Reading a nanobody interface on a lipoamide acyltransferase

A leucine juts from a strand of the target, and the starting nanobody gathers proline, leucine and tyrosine side chains around it. That target is the lipoamide acyltransferase component of the branched-chain alpha-keto acid dehydrogenase complex from Actinomycetes, possibly just one domain of it. All structures and binding outcomes here are computed predictions, with no experimental measurements behind them.

Target sequence: MTVSERVFLLPDLGEGLTEADILEWKVAVGDTVDVDQVIAEVETAKAAVEVPCPFAGTVLRLHGEVGQQIVVGEPLITVAPARRCARPARDAGRPPGSPALP

Starting nanobody: EVQLVESGGGLVQPGGSLTLSCAASGFTETPPYMAWYRQAPGKKRELVAGITKGGHANYMDSVKGRFTISRDNAKNSVYLQMNSLRAEDTAVYYCATLLPDPGSGPYEYYTLWGQGTLVTVSS

Backbone model:
């Protein structure tokens, strides 16, 4: 079933690293991202690491500010899949196929 | 099939305390991250606190030292202990959890939201 948003958690950075500081966001809310597009640069105890996003869509939320520490397993970015079928464009913001949710 | 049920909201006076609970049902795996968000009138929904499966908690700055998030992995439940409540804490509080996205790689999840529970802090 179509999900309304996907959350990418900070992945295992290798080398036993469990935390990093956000150095730079390469995308902003509202941007379209492609699979494997670098979305952030983070600094670990060993190096600055670019983080690619494993899925495509529109950025809904960035889960932290530059300078903030983030831990492996915490949310990094939330992305909404692009709407593929937008024939009635005036309804593009409505969830497809869902009854009214409370 | 998977559901989140919040409870514990209500009207309290400033300086008071509340405990919010969120029971998750229908889960077959322990969620990697559970969180509480809130939305006050006229404001954006904001993360209040989150906690990883391993117990690492994060908090927004305005609640640090006053709120404590915890989880019970055996019950798939998450709790928010709110102490020293202030008027600015008035909001609808939402429980959120992450579910794996079938057929996706590791660290790819979607968010399941509860219906919300209202907390009003008023003298």
């Amino acid at each position: 079933m179509t999900v309304s948003e996907r959350v990418f958690l900070l992945p295992d950075l290798g080398e036993g690293l469990t935390e990093a500081d956000i150095l730079e966001w390469k995308v902003a809310v509202g941007d379209t991202v492609d699979v494997d597009q670098v979305i952030a640069e983070v600094e670990t105890a060993k190096a600055a690491v670019e983080v690619p996003c494993p899925f495509a869509g529109t950025v809904l939320r960035l889960h932290g500010e530059v300078g903030q520490q983030i831990v492996v397993g915490e949310p990094l970015i939330t992305v909404a899949p692009a709407r593929r079928c937008a024939r009635p464009a005036r309804d593009a913001g409505r969830p497809p196929g869902s009854p009214a949710l409370p | 099939e998977v559901q989140l049920v919040e409870s514990g909201g209500g009207l309290v006076q400033p300086g008071g305390s509340l405990t919010l609970s969120c029971a998750a049902s229908g889960f077959t795996e322990t969620p990697p991250y559970m969180a509480w968000y809130r939305q006050a009138p006229g404001k954006k929904r904001e993360l209040v606190a989150g906690i990883t499966k391993g117990g690492h908690a994060n908090y927004m700055d305005s609640v640090k030292g006053r709120f404590t998030i915890s989880r019970d992995n055996a019950k798939n439940s998450v709790y928010l202990q709110m102490n020293s409540l202030r008027a600015e804490d008035t909001a609808v509080y939402y429980c959120a959890t992450l579910l794996p996205d079938p057929g996706s790689g590791p660290y790819e999840y979607y968010t399941l939201w509860g219906q919300g529970t209202l907390v009003t802090v008023s003298s």

Numbering runs sequentially along each chain and follows no antibody scheme. The leucine is the target's Leu9. The binder's CDR3 loop lies along its strand, with Tyr107 and Tyr109 making backbone hydrogen bonds to target Leu9 and Val7, respectively. CDR1 rests on target Leu9 and Pro75, while CDR2 meets Val71 and Glu74. Each design is made from the current lead, which is initially this starting nanobody.

The first design carries N58R in CDR2, where the binder's asparagine only grazes target Glu74. It ranks better and becomes the current lead. Arg58 forms a salt bridge with Glu74, hydrogen-bonds to the backbone of target Gln69 and lies against Gln68, while binder His56 trades its hydrogen bond to Glu74 for packing. A longer, positive side chain probably suits this acidic spot.

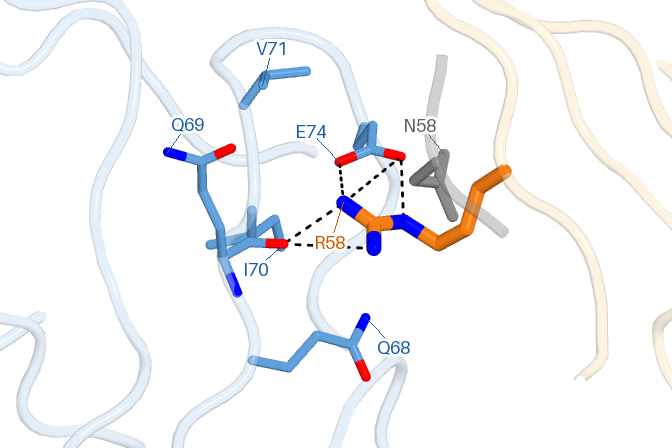
N58R is shown with the old side chain gray, the new one orange, and target Gln68, Gln69 and Glu74 among the blue residues. Here and below, any dashes link polar atoms that lie close in one sampled model; the text counts only contacts that most of the models share.

R58L exchanges that arginine, with its links to target Gln69 and Glu74, for leucine. The design ranks far worse, and no reliable bound structure emerges. Leucine offers neither a charge nor a side-chain hydrogen bond, which is the likely reason.

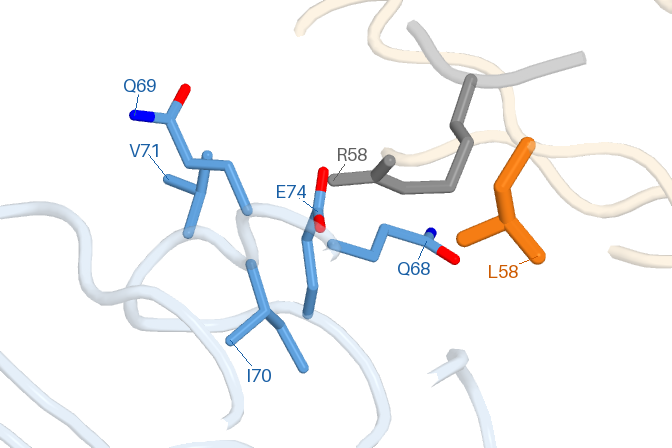
R58L is shown beside target Gln68, Gln69 and Glu74.

In CDR3, T111Q replaces a threonine that only brushes target Glu5 and Val7. The mutation is expected to enhance affinity greatly and is carried forward. Gln111 packs against Val7 and makes a backbone hydrogen bond with Glu5. This appears to extend the pairing between CDR3 and the target strand, with the longer side chain perhaps helping the backbone settle into place.

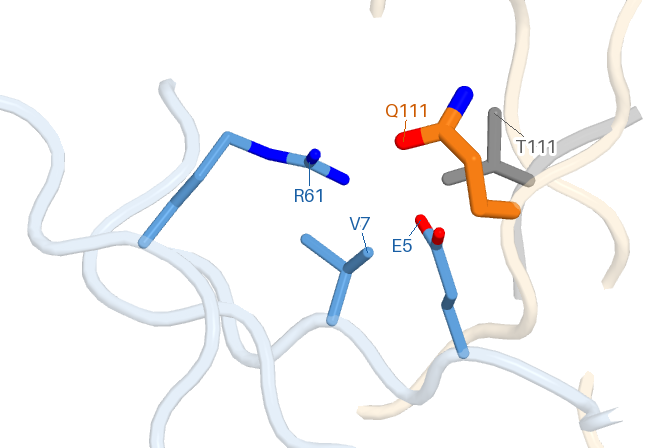
T111Q is shown with target Glu5, Val7 and Arg61.

Binder Tyr107 spreads across target Phe8, Leu9, Pro11, Asp12 and Val72, and hydrogen-bonds to the Asp12 backbone. Y107G is predicted to be very damaging. Only the backbone bond to Leu9 survives. Glycine gives up the ring's broad packing surface and probably loosens the loop as well.

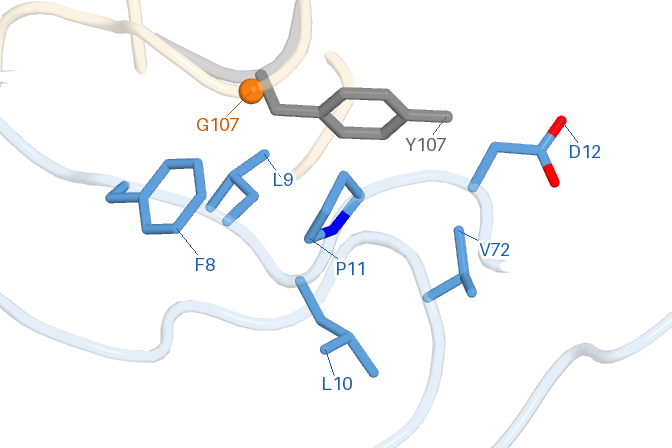
Y107G is shown among target Phe8, Leu9, Pro11, Asp12 and Val72.

Y33P alters the CDR1 tyrosine that rests on target Pro75. This design ranks far below the current lead and cannot be placed on the target with confidence. Aromatic rings stack well against proline, so losing that contact is a plausible cause, and the new proline may also distort CDR1.

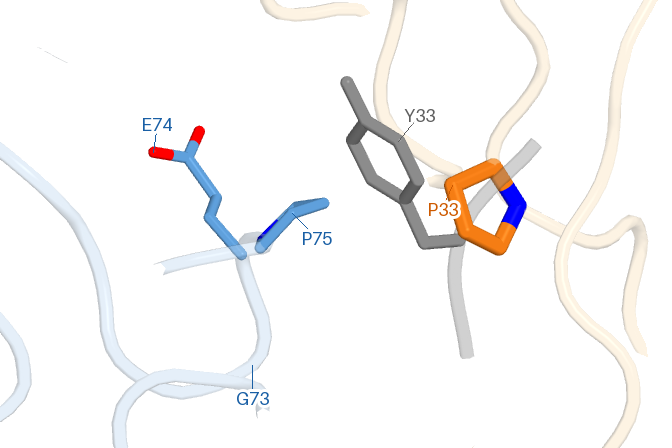
Y33P is shown near target Gly73, Glu74 and Pro75.

At the start of CDR3, Leu98 contacts target Val7 and Leu9. With L98W, the nanobody is predicted to bind much more weakly. There is no dependable model of the complex, but tryptophan is also hydrophobic, so the trouble probably lies in fitting its bulky rings into the space.

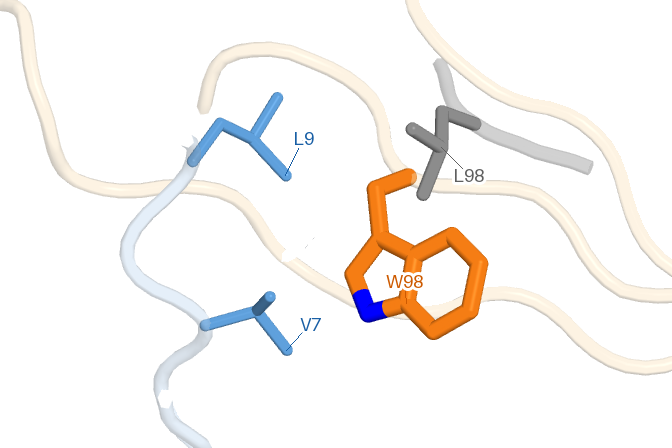
L98W is shown with target Val7 and Leu9.

Q111L changes the glutamine that pairs with the backbone of target Glu5 and touches Val7. It ranks worse. Leucine keeps the backbone bond and packs against both residues, so the contacts alone do not explain the drop. A polar amide may be more comfortable beside the charged Glu5 and nearby target Arg61.

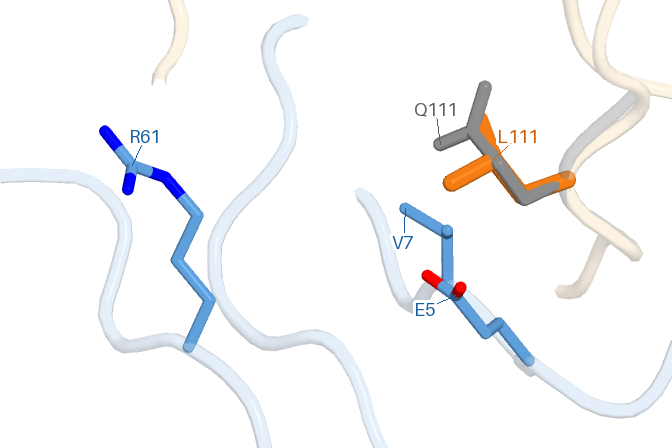
Q111L is shown beside target Glu5, Val7 and Arg61.

L98T puts threonine in place of the leucine spanning target Val7 and Leu9. It is expected to reduce affinity sharply. Thr98 reaches only Val7, and binder Tyr107 loses its packing and backbone bond with Leu9, along with its hydrogen bond to Asp12. Leu98 thus seems to help seat the rest of CDR3, and together with the tryptophan result this suggests a close requirement for size.

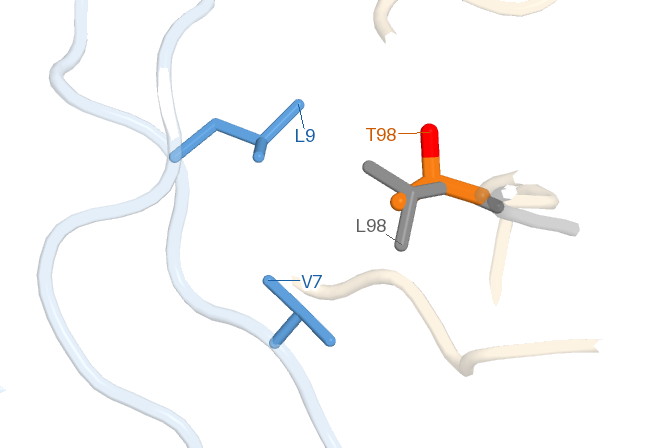
L98T is shown next to target Val7 and Leu9.

Pro32 in CDR1 also leans on target Leu9. The P32G design ranks far worse, with no trustworthy bound arrangement. Proline supplies a small nonpolar surface and restrains the backbone, and glycine probably costs the loop both benefits.

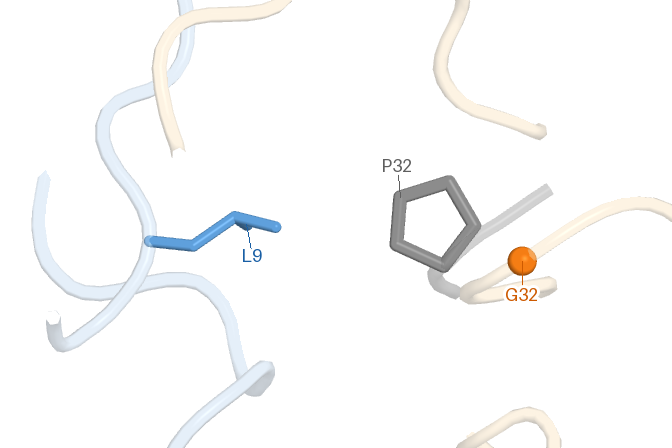
P32G is shown with target Leu9.

H56R replaces the CDR2 histidine lying against target Val71 and Glu74. The mutation is predicted to be tolerated, ranking about level, and the current lead keeps histidine. Arg56 retains the Val71 contact and hydrogen-bonds to target Gln69, but no longer packs against Glu74. The gain and loss may simply cancel.

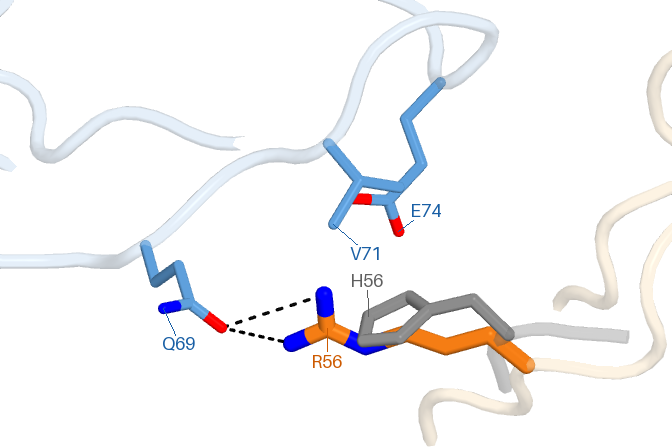
H56R is shown near target Gln69, Val71 and Glu74.

Y33K swaps the ring over target Pro75 for lysine. The design is predicted to bind far more weakly, and its position on the target is uncertain. Lysine lacks proline's backbone restrictions, so the loss of the aromatic ring is the simplest explanation covering both substitutions.

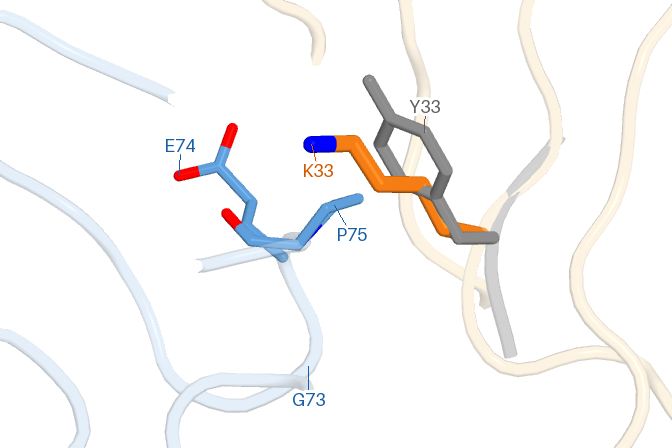
Y33K is laid onto the earlier design's pose, beside target Gly73, Glu74 and Pro75.

Binder Arg58 engages target Glu74 and the Gln69 backbone, and R58K substitutes lysine. It ranks about the same, so arginine stays. Lys58 reproduces both the salt bridge and the hydrogen bond, and also packs against Glu74. Either long, positively charged side chain appears able to serve.

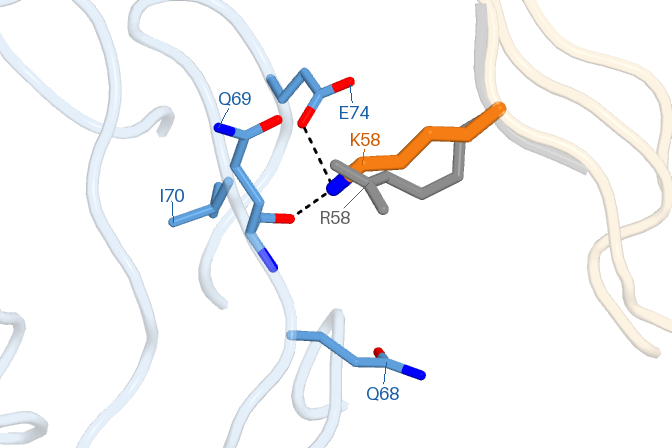
R58K is shown with target Gln68, Gln69, Ile70 and Glu74.

R58L now appears on the background containing Gln111, again replacing the partner of target Gln69 and Glu74. It is predicted to be strongly damaging. This time a complex is modelled, with Leu58 touching Glu74 and binder His56 regaining its hydrogen bond to that glutamate. These apparently cannot make up for arginine's polar interactions.

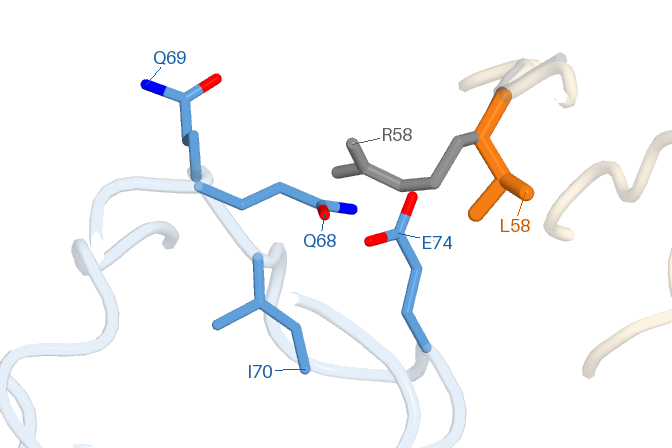
R58L is shown near target Gln68, Gln69, Ile70 and Glu74.

R58G places glycine at the same position facing target Gln69 and Glu74. The design ranks far worse, and Gly58 has no consistent contact with the target. Since removing the side chain also hurts, leucine's problem is more likely the missing charge and hydrogen bond than crowding.

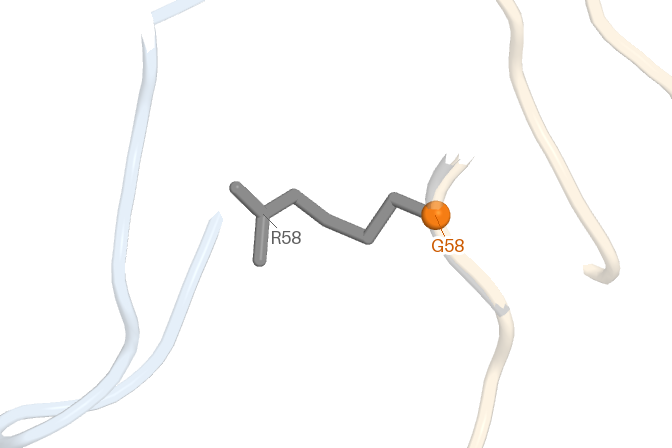
R58G is shown with the old binder laid onto the new pose and no target residue close enough to draw.

Q111K introduces lysine where glutamine meets target Glu5 and Val7. Affinity is expected to fall substantially. Yet Lys111 keeps the backbone bond, packs against both residues and adds a salt bridge to Glu5, so its contacts do not account for the result. Repulsion from target Arg61, or the cost of stripping water from the charge, may outweigh the new bridge.

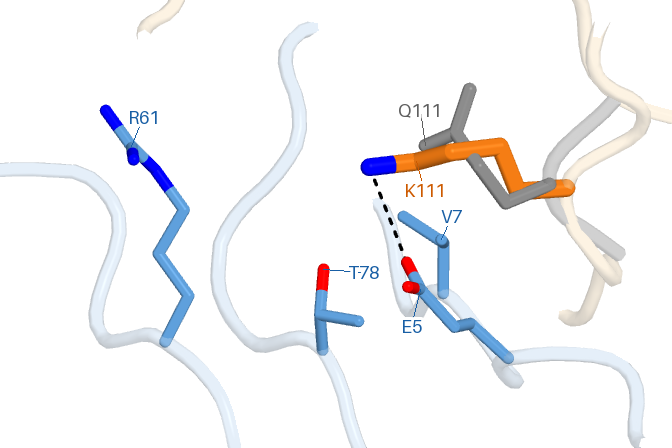
Q111K is shown among target Glu5, Val7, Arg61 and Thr78.

Asp101 in CDR3 forms a salt bridge with target Arg6. D101I is predicted to be advantageous and joins the current lead. Ile101 packs against Arg6 and target Phe55, although the original bridge is gone and binder Glu108 also loses its bridge to Arg6. Exposed ion pairs compete with water, so covering nonpolar surface may be worth more here.

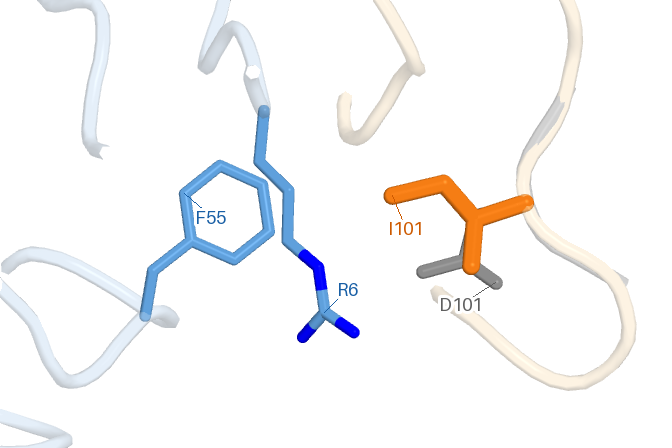
D101I is shown with target Arg6 and Phe55.

Y107W changes the ring covering target Phe8, Leu9, Pro11, Asp12 and Val72. The ranking is essentially unchanged, and tyrosine is retained. Tryptophan covers the same residues and keeps the backbone bond to Leu9, but lacks the hydrogen bond to Asp12. This patch seems to have room for a larger ring.

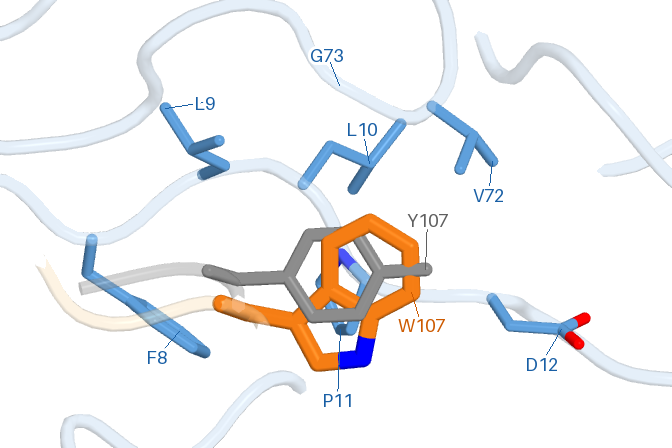
Y107W is shown against target Phe8, Leu9, Pro11, Asp12 and Val72.

Y107F removes just the hydroxyl from this tyrosine, which hydrogen-bonds to the backbone of target Asp12. It is predicted to be tolerated, with no real gain, and is not carried forward. Phenylalanine loses that bond while preserving the packing and the backbone pairing with Leu9. Set beside glycine and tryptophan, it suggests that the ring supplies most of this side chain's value.

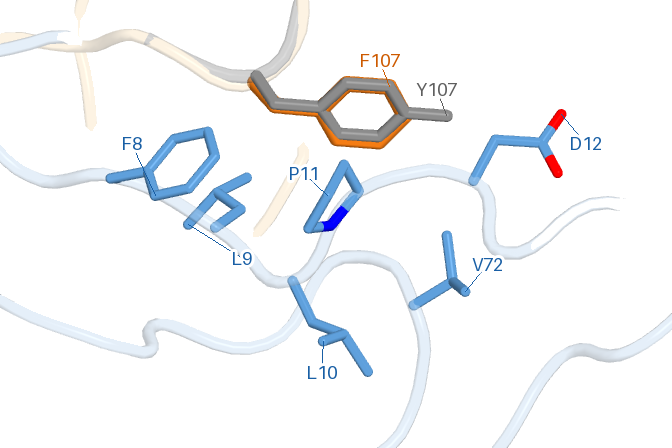
Y107F is shown with target Phe8, Leu9, Pro11, Asp12 and Val72.

I101V shortens by one carbon the side chain touching target Arg6 and Phe55. The design is predicted to bind much more weakly. Val101 still meets Arg6 but misses Phe55, and binder Gln111 loses packing against target Glu5. Valine presumably offers neither isoleucine's reach nor aspartate's compensating charge.

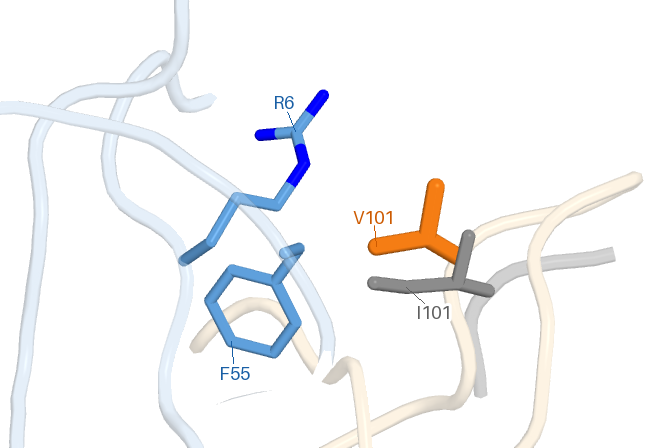
I101V is shown beside target Arg6 and Phe55.

The best design of the series is N58R + D101I + T111Q. It ranks far better than the start, and its interface is predicted with confidence.

Final nanobody: EVQLVESGGGLVQPGGSLTLSCAASGFTETPPYMAWYRQAPGKKRELVAGITKGGHARYMDSVKGRFTISRDNAKNSVYLQMNSLRAEDTAVYYCATLLPIPGSGPYEYYQLWGQGTLVTVSS

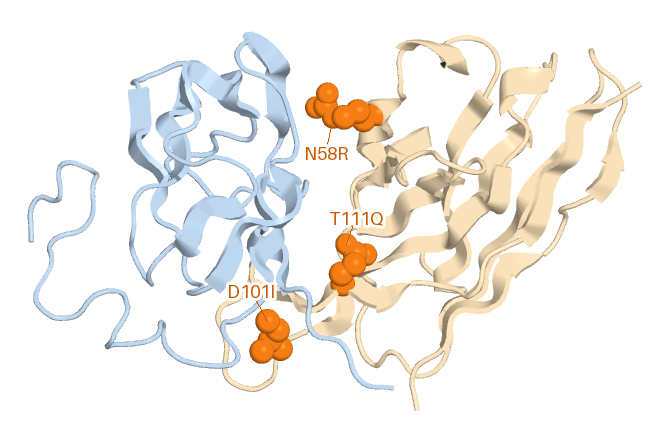
The final complex has the target in pale blue, the binder in pale orange, and the side chains from N58R + D101I + T111Q as orange spheres.

The predictions favor a binder whose CDR3 pairs with the target backbone at Glu5, Val7 and Leu9, through binder positions 111, 109 and 107. Around that pairing they favor an aromatic ring at 107, where tyrosine, phenylalanine and tryptophan all serve, a medium-sized leucine at 98, and a neutral, polar glutamine at 111. Position 101 does best with isoleucine, which reaches target Phe55. In CDR1, Pro32 belongs against target Leu9 and Tyr33 against Pro75. In CDR2, position 58 calls for arginine or lysine to engage target Glu74 and the Gln69 backbone, while 56 accepts histidine or arginine.

The predictions disfavor glycine at binder positions 32, 58 and 107, leucine at 58, and proline or lysine at 33. They also argue against tryptophan or threonine at 98, valine at 101, and threonine, leucine or lysine at 111. Charge pairing has to be judged site by site: a salt bridge appears valuable at target Glu74, replaceable by packing at Arg6, and insufficient to justify a lysine beside Glu5.